Interviewer: The target is the bacterial Immunity MXAN-0049 protein domain-containing protein, or possibly one domain of it: MKWYHVIRYGNPVDNPYVAGTGDLIGVEEEDLWSGKPMANWHEAAWIKAETPEDDGEPDDALQSYLHPPIYSARLRQALEAMGITGIQWLPIHVLRPDGTEIPGYAIANIVNLVEGALDLERSDYDVYPPDYFLPERVGKVRGIRIPVLRAEKLKGLDIVRLAEARAAFYVSERFKDAFEQAGCTGHSFCEVEVVGE

The starting design is a 90-residue minibinder: SEYELSFEEFDLQELLEEEAKQGGFYDVSEISPSAFKDLDQFQEFIEEEFEEGYLTPLSAFFKISRYAKKNEVPNDEMVEFFRELLESRQ

Predicted starting complex, target first:
């Protein structure tokens, strides 16, 4: 099965709404890429979305300065219809500058945190240097130019974060097909090498 | 609020379009704003990662905005920092 690195800001609509700041009500953004489900999510969480022009449109994968993806109801329904699991849906109120809501959006908290899926022998990546100011980061993955994934670690999954490099996430061909067949916008997909068929 | 960057001060749509053309994203986003001792250390972090290519202009914009909000750094100070950062690439 083919797998893809998700390009978070790819394939946007022409004049996208971009979600900036809000209030996650007692939740730090970093908790939303931990790979763990949220135990306490406040239903009143909100984020303000703006556009440089008055005729903006929201993407299904909302353009956002928050790193966790924020998906429309249409995208959620497409993923659920495909039988894709591994997402905890956290409702969030996306507010226009005039205070009205763009309805149906939720943060997609990816709870499939996979250890050992990144093939460090075949991938092209950098590590934090020995003199880095955060000593707990030294020797850990700093960036990945060319990821190579291990098929055995992805079996039965459709959306994952890598324990070795949590900020990016990867999706199966099934996810990509659900996204594209529904006509969704706001992500593009870069095929990655998968080894160990 | 007065502690975060706004879209009106930068062509954020232009930054989004450039980001969409790139094929990758480096993983420095895992580093929390609370990891930094002070504003000077945060700014040195942003400058180094940006120069080394581990931050895109969009990633830098978002990290600066988050740091400014969390640490109550005045917006005009962070706007000037980001402007200078962009100019360093010519």
């Amino acid at each position: 099965m083919k797998w893809y690195h998700v390009i978070r800001y790819g394939n946007p609509v022409d004049n996208p709404y971009v979600a900036g700041t809000g209030d996650l009500i007692g939740v730090e953004e970093e908790d939303l890429w931990s790979g763990k489900p949220m135990a306490n999510w406040h239903e009143a969480a909100w984020i303000k979305a703006e556009t440089p022009e008055d005729d903006g449109e929201p993407d299904d994968a909302l353009q956002s300065y928050l790193h966790p993806p924020i998906y429309s109801a249409r995208l959620r329904q497409a993923l659920e219809a495909m039988g894709i699991t591994g997402i905890q849906w956290l409702p969030i109120h996306v507010l226009r500058p005039d205070g009205t809501e763009i309805p149906g959006y939720a943060i997609a908290n990816i709870v499939n945190l996979v250890e050992g899926a990144l093939d460090l022998e075949r991938s092209d990546y950098d590590v934090y240097p020995p003199d880095y100011f955060l000593p707990e980061r030294v020797g850990k993955v700093r960036g990945i130019r060319i990821p190579v994934l291990r098929a055995e670690k992805l079996k039965g999954l459709d959306i994952v974060r890598l324990a070795e490099a949590r900020a990016a996430f990867y999706v199966s061909e099934r996810f990509k097909d659900a996204f594209e067949q529904a006509g969704c916008t706001g992500h593009s997909f870069c095929e990655v090498e998968v080894v160990g068929e | 609020s007065e502690y975060e960057l706004s879209f009106e001060e930068f062509d954020l749509q232009e930054l989004l379009e450039e980001e969409a053309k790139q094929g990758g994203f480096y993983d420095v986003s895992e580093i929390s704003p609370s990891a930094f001792k002070d504003l000077d250390q945060f700014q040195e972090f942003i400058e180094e990662e940006f120069e080394e290519g581990y931050l895109t202009p969009l990633s830098a914009f978002f990290k600066i905005s988050r740091y400014a909000k969390k640490n109550e750094v005045p917006n005009d100070e962070m706007v000037e920092f980001f402007r200078e950062l962009l100019e360093s690439r010519q």

What is the site like?

Designer: The target offers hydrophobic and aromatic side chains, including Tyr9, Val18, Tyr65, Phe133 and Leu134, among charged ones such as Glu29, Asp126 and Arg142. None of these binders has been made or assayed, so structures and outcomes alike are predictions. Each candidate is compared with its parent, the best design so far.

Interviewer: What does p.Phe25Tyr do to the binder?

Designer: Phe25 sits in a loop with no steady hold on the target. Predicted affinity is about the same. Tyrosine finds no steady partner either, which may be why its hydroxyl matters little.

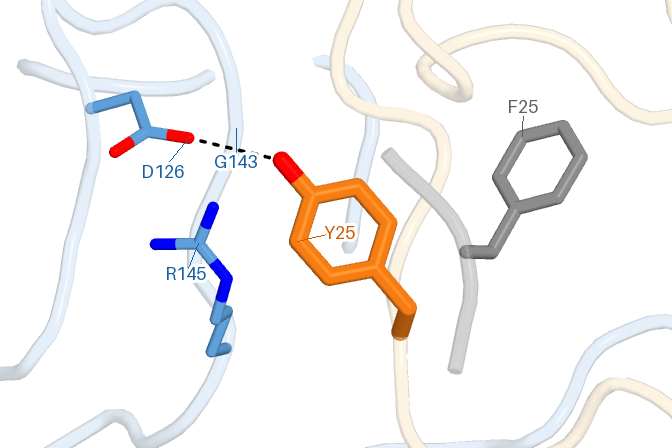
The p.Phe25Tyr change, with the old binder overlaid on the new pose: old side chain gray, new one orange, and target Asp126, Gly143 and Arg145 blue. Here and below, any dashes link polar atoms that lie close in one sampled model; the text counts only contacts that most of the models share.

Interviewer: And p.Phe25Tyr together with p.Gln13Arg?

Designer: Gln13, in helix 1, hydrogen-bonds to the backbone of target Asp14. Predicted affinity holds level. Arginine bonds to target Asn15 and forms a salt bridge with Glu53, while the tyrosine grazes target His5. One set of polar contacts may simply replace another.

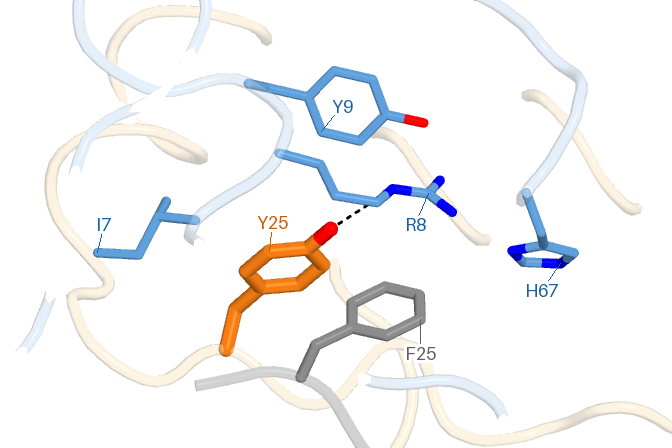
The p.Phe25Tyr change beside target Ile7, Arg8, Tyr9 and His67.

Interviewer: What about p.Glu4Leu with p.Phe45Glu?

Designer: Loop residue Glu4 brushes target Tyr65, and Phe45 in helix 2 rests against target Tyr132 and Phe133. This is a comparable predicted binder. Leu4 has no steady contact. Glu45 hydrogen-bonds to target Tyr132 and pairs with Arg142, but binder Glu49 loses its own bridge to that arginine, so gains and losses may cancel.

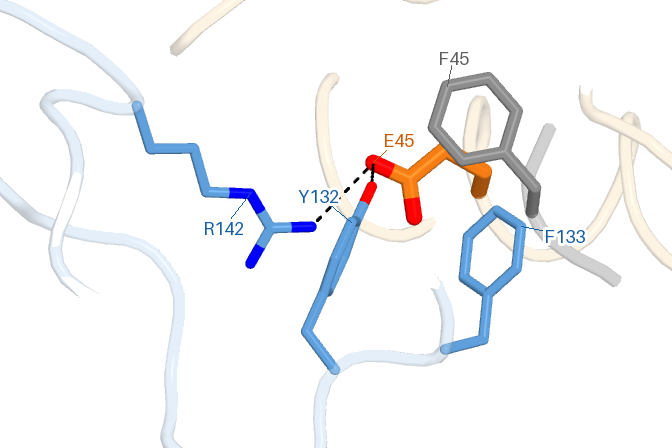
The p.Phe45Glu change with target Tyr132, Phe133 and Arg142.

Interviewer: How does p.Ser34Asn fare?

Designer: This loop serine has no lasting target contact, and predicted affinity hardly moves. Asparagine is equally unengaged, so little effect seems reasonable.

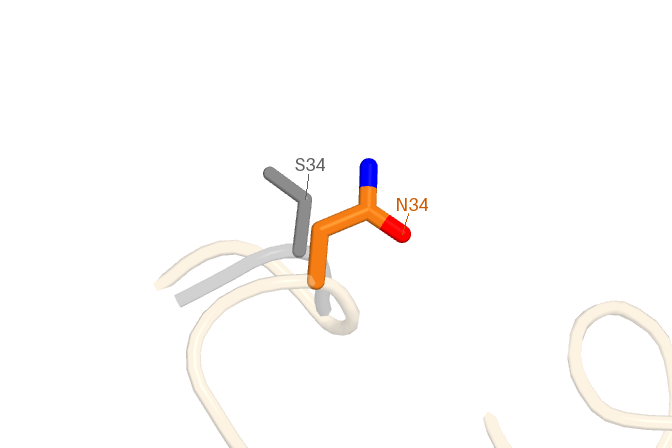
The p.Ser34Asn change, with no target residue close enough to draw.

Interviewer: What happens with p.Leu12Ile and p.Glu48Phe?

Designer: Leu12 in helix 1 has no steady partner, while Glu48 in helix 2 forms a salt bridge with target Arg142. Predicted affinity decreases. Ile12 only skims target Val18, and Phe48 scarcely reaches the arginine. Losing the charge pair is a plausible cause, though the changes are not separated.

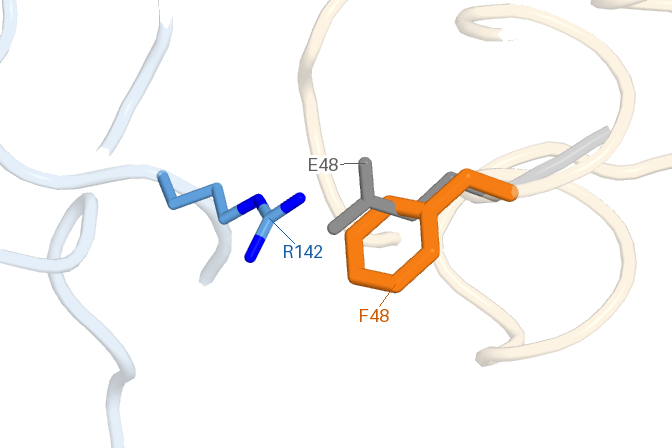
The p.Glu48Phe change beside target Arg142.

Interviewer: And p.Phe7Tyr?

Designer: Phe7, in a loop, lies against target Val18 and Glu50. Predicted affinity is essentially unchanged. Tyrosine keeps both contacts, suggesting that the ring they share does the work.

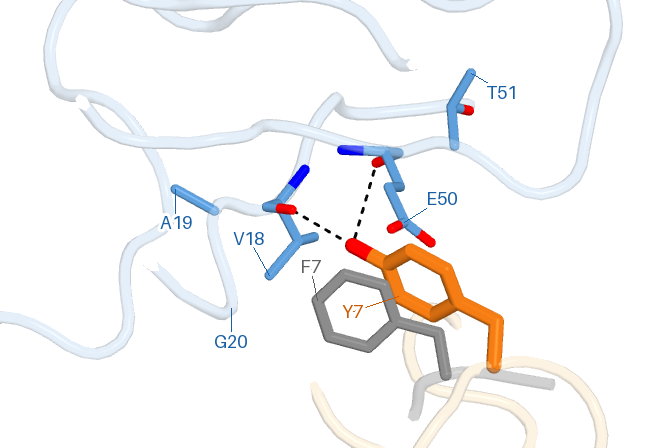
The p.Phe7Tyr change near target Val18, Gly20 and Glu50.

Interviewer: What about reversing a charge with p.Glu14Lys?

Designer: Glu14, in helix 1, does not engage the target. The candidate is a similar predicted binder. Lysine also has no steady partner, probably leaving its charge with little influence. The starting design is still the parent.

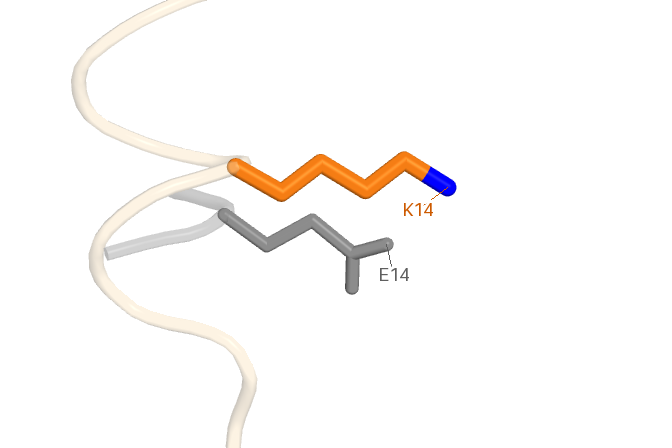
The p.Glu14Lys change, with no target residue within drawing range.

Interviewer: What comes of p.Asp27Glu with p.Tyr54Lys?

Designer: Both are loop positions. Asp27 touches target Ala165, while Tyr54 lies against target Asp126 and Arg142, hydrogen-bonding to the aspartate. Predicted affinity increases, and this becomes the parent. The local contacts do not explain it: Glu27 only grazes target Arg142, Ala167 and Ala168, and Lys54 puts a like charge near that arginine. However, the pose shifts, bringing binder Phe7 onto target Gly20 and binder Leu12 onto target Val18 and Thr51. That packing may outweigh the losses, which include binder Glu30's salt bridge to target Arg137.

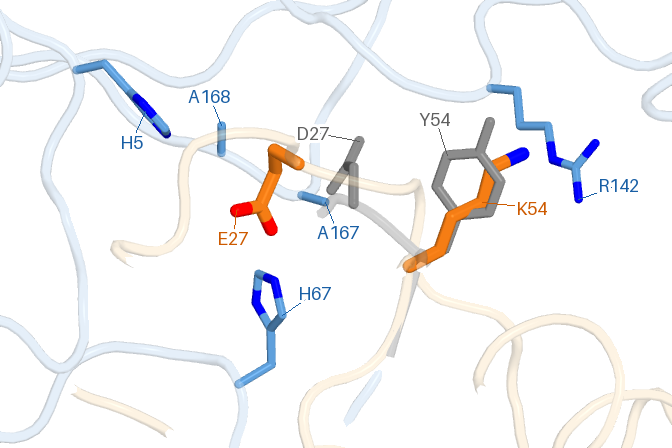
The p.Asp27Glu and p.Tyr54Lys changes, old binder overlaid on the new pose, with target His5, His67, Arg142, Ala167 and Ala168.

Interviewer: From there, what do p.Glu19Ser and p.Ile31Val do?

Designer: Glu19 in helix 1 leans on target Tyr9, and loop residue Ile31 on target Tyr132 and Leu134. The result is a poorer predicted binder. Ser19 loses its contact, and Val31 retains only the leucine. Both side chains are shorter, so lost reach at either could be responsible.

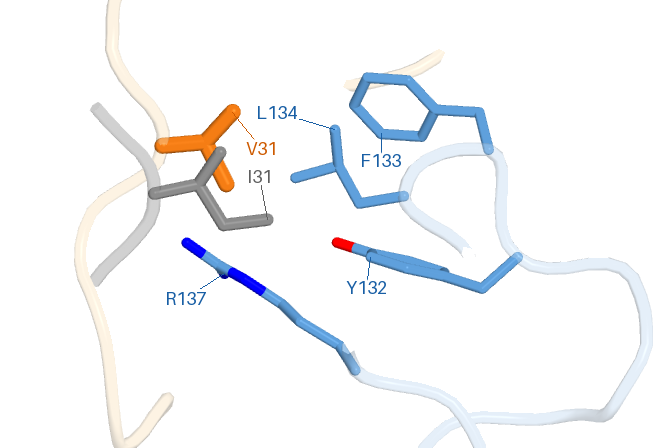
The p.Ile31Val change with target Tyr132, Phe133, Leu134 and Arg137.

Interviewer: And p.Phe7Met with p.Glu19Ile?

Designer: Phe7 now contacts target Val18, Gly20 and Glu50, and Glu19 meets target Tyr9. Predicted affinity is far lower. Met7 touches target Val18 and Tyr65 and bonds through its backbone to Glu50, while Ile19 stays on target Tyr9. Binder Glu8 also ends up near target Glu50. That repulsion and the missing ring may both hurt, but neither change can be blamed alone.

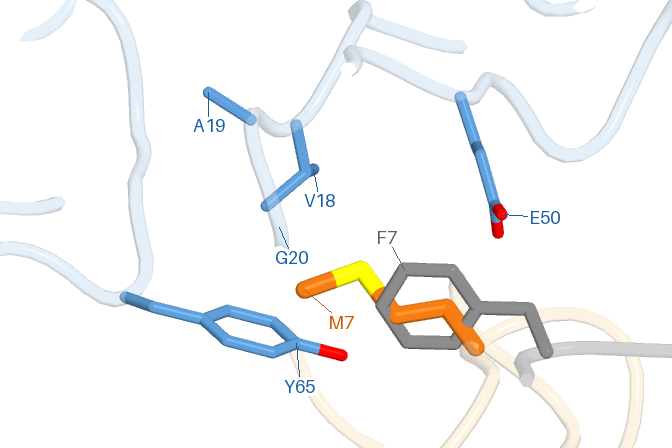
The p.Phe7Met change among target Val18, Gly20, Glu50 and Tyr65.

Interviewer: How about p.Ser6Asn with p.Gly23Arg?

Designer: Neither loop residue has a steady target contact in this parent. Predicted affinity decreases. The replacements have none either, but binder Phe7, Leu12 and Leu16 lose contact with target Gly20, Thr51 and Val18, respectively. The effect looks indirect, perhaps through loop shape, since glycine permits backbone angles that other residues resist.

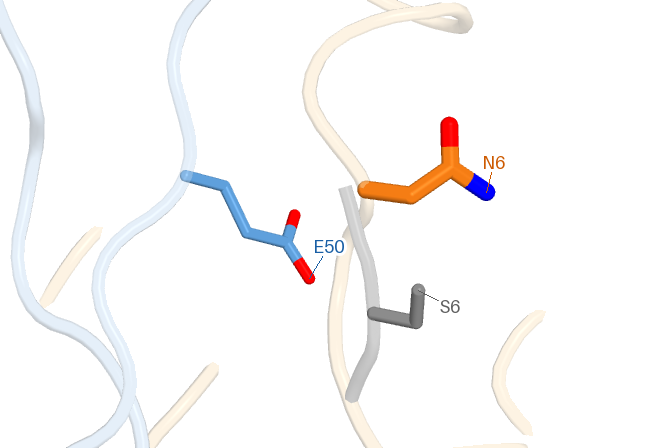
The p.Ser6Asn change near target Glu50.

Interviewer: What follows from p.Gln41Glu and p.Lys54Leu?

Designer: Gln41 in helix 2 rests on target Phe133, and Lys54 sits near target Arg142. This candidate is a poorer predicted binder. Glu41 keeps its contact and Leu54 settles against the arginine, while binder Glu30 and Ala35 lose target Trp33 and Leu134, respectively. Those losses may outweigh any relief from removing the like charge.

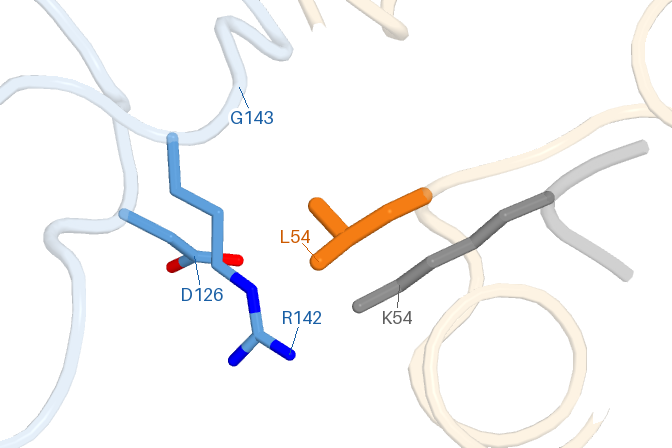
The p.Lys54Leu change with target Asp126, Arg142 and Gly143.

Interviewer: And p.Glu27Leu alone?

Designer: Glu27 makes only glancing contact with target Arg142, Ala167 and Ala168. Predicted affinity is lower. Leucine nestles among target His5, Ile144, Pro147, Ala168 and Tyr170, adding a backbone hydrogen bond to Ile144. Yet binder Phe7, Leu12 and Gln13 let go of target Gly20, Thr51 and Pro52, so a snug fit here may come at the expense of another patch.

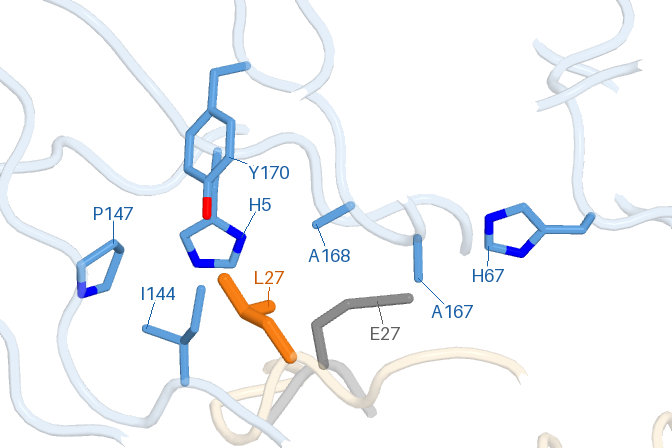
The p.Glu27Leu change among target His5, Ile144, Pro147, Ala168 and Tyr170.

Interviewer: What does p.Ser29Leu do?

Designer: This loop serine hydrogen-bonds to the backbone of target Val141 and Arg142. The candidate is a better predicted binder and becomes the parent. Leucine lies against target Trp33, Arg137, Arg166 and Ala167, and its backbone bonds to Arg137. An aromatic ring and the hydrocarbon stems of arginines plausibly suit a nonpolar side chain. Elsewhere, binder Glu4 pairs with target Lys48 and binder Glu19 bonds to target Tyr65, although binder Phe7 loses some packing.

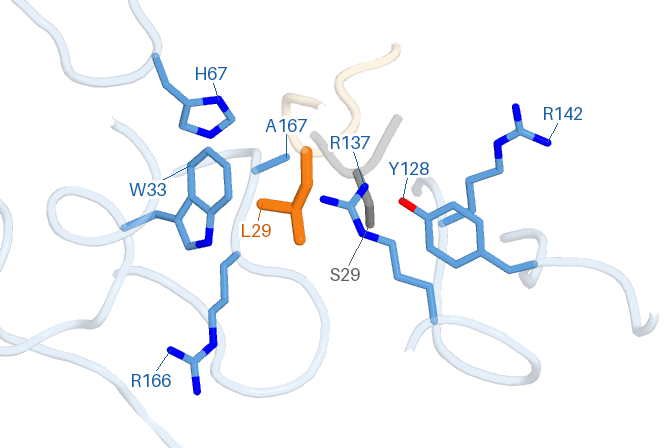
The p.Ser29Leu change with target Trp33, Arg137, Arg166 and Ala167.

Interviewer: What about p.Phe36Tyr with p.Leu58Tyr?

Designer: Loop residue Phe36 touches target Phe133, and Leu58 in helix 3 touches target Tyr65. Predicted affinity decreases. Tyr36 keeps its partner, but Tyr58 meets target Tyr9 and Val18 instead, and binder Glu19 loses its hold on target Tyr65. The larger ring may disturb that area, though its effect is not isolated.

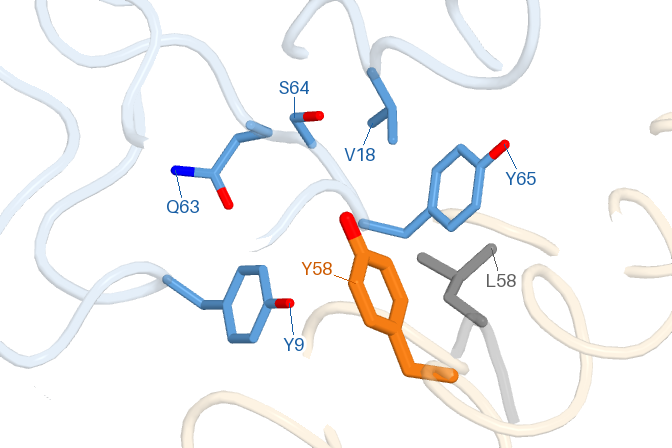
The p.Leu58Tyr change near target Tyr9, Val18 and Tyr65.

Interviewer: And p.Gln13Leu with p.Phe45Met?

Designer: Gln13 rests on target Pro52, and Phe45 on target Phe133. The pair gives a poorer predicted binder. Leu13 still reaches the proline, but Met45 has no steady contact, and binder Glu19 again parts from target Tyr65. Unlike the earlier glutamate at position 45, methionine gives up aromatic packing with no polar bonds in return, which may contribute.

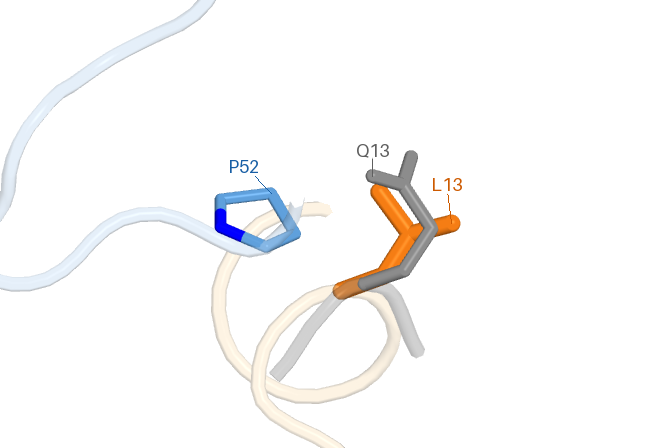
The p.Gln13Leu change beside target Pro52.

Interviewer: How do p.Leu12Asp and p.Gly23Ala fare?

Designer: Leu12 lies against target Thr51 and Pro52, while Gly23 brushes target Ile7. Predicted affinity decreases sharply. Ala23 meets target Tyr9, but Asp12 disengages, and binder Leu16 loses target Val18 and Pro52. A carboxylate probably suits this patch poorly, with target Glu50 and Glu53 flanking it, though replacing the glycine could also be costly.

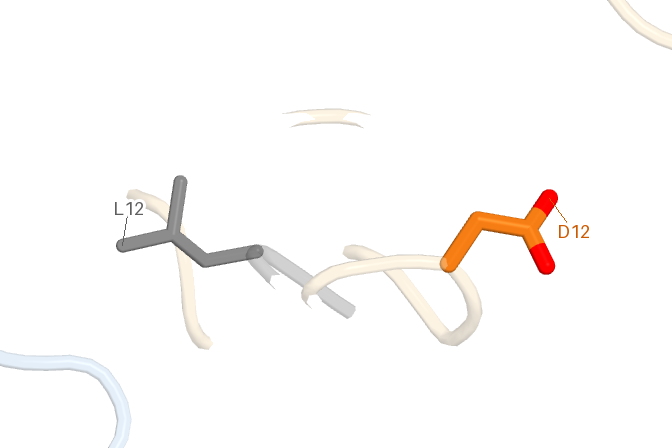
The p.Leu12Asp change, old binder overlaid on the new pose, with no target residue near enough to draw.

Interviewer: What happens with p.Gln13Arg and p.Val28Met?

Designer: Gln13 contacts target Pro52, and loop residue Val28 contacts target Arg142. Predicted affinity is higher, and both changes are kept. Arg13 retains the proline, bonds to target Asn15 and pairs with Glu53. Met28 reaches target Arg8, Tyr65, Leu66 and His67, while binder Tyr26 moves from target Asp126 to Ser64 and Tyr65. Arginine made the same polar contacts earlier without a predicted gain, which hints that the long, flexible methionine matters. That was in a different background, though, so the credit stays shared.

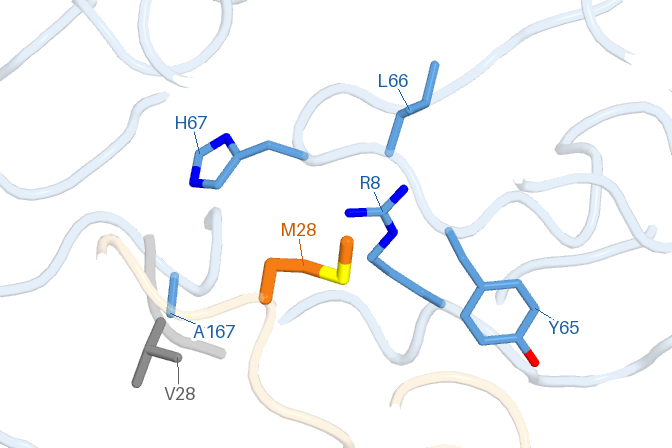
The p.Val28Met change, old binder overlaid on the new pose, with target Arg8, Tyr65, Leu66 and His67.

Interviewer: Which design is best overall?

Designer: That one, a far better predicted binder than the start, with a confidently modelled interface. It carries p.Gln13Arg, p.Asp27Glu, p.Val28Met, p.Ser29Leu and p.Tyr54Lys: SEYELSFEEFDLRELLEEEAKQGGFYEMLEISPSAFKDLDQFQEFIEEEFEEGKLTPLSAFFKISRYAKKNEVPNDEMVEFFRELLESRQ

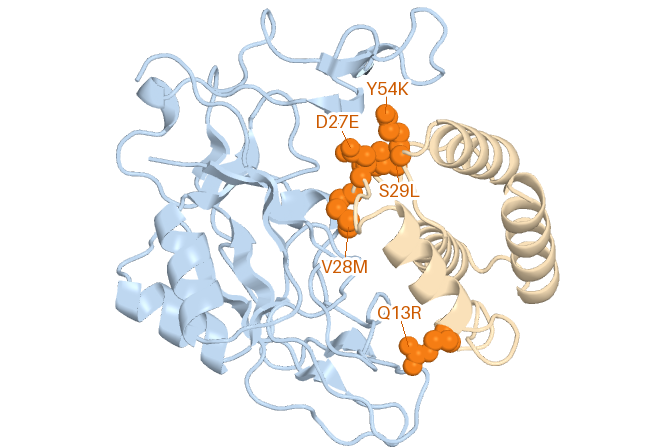
The final complex, target pale blue and binder pale orange, with side chains that differ from the start as orange spheres.

Interviewer: So what does this target want from a binder?

Designer: The predictions favor nonpolar cover around target Val18, Thr51 and Pro52, from an aromatic ring at binder position 7 and leucines at 12 and 16, with binder Arg13 reaching target Glu53. Around target Tyr65, they favor binder Glu19, Tyr26, Met28, Leu58 and Phe62. Binder Ile31, Phe36 and Phe45 cover target Phe133 and Leu134. Leucine is favored over serine at 29, although its contacts do not persist in the final model.

Complementary charges complete that model. Binder Glu4 pairs with target Lys48, and binder Glu48 and Glu49 with target Arg142. Binder Glu30 pairs with target Arg166, while binder Lys54, Arg66 and Lys70 meet target Asp126, Glu29 and Glu28, respectively. Several of these positions are never varied, so their importance is inferred from contacts alone.

The predictions disfavor aspartate at 12, methionine at 7 or 45, shorter side chains at 19 and 31, rings at 48 or 58, leucine at 54 and replacing Gly23, though all that evidence comes from paired changes. Leucine at 27 is disfavored on its own despite its added contacts, so judge new packing by what happens across the whole interface.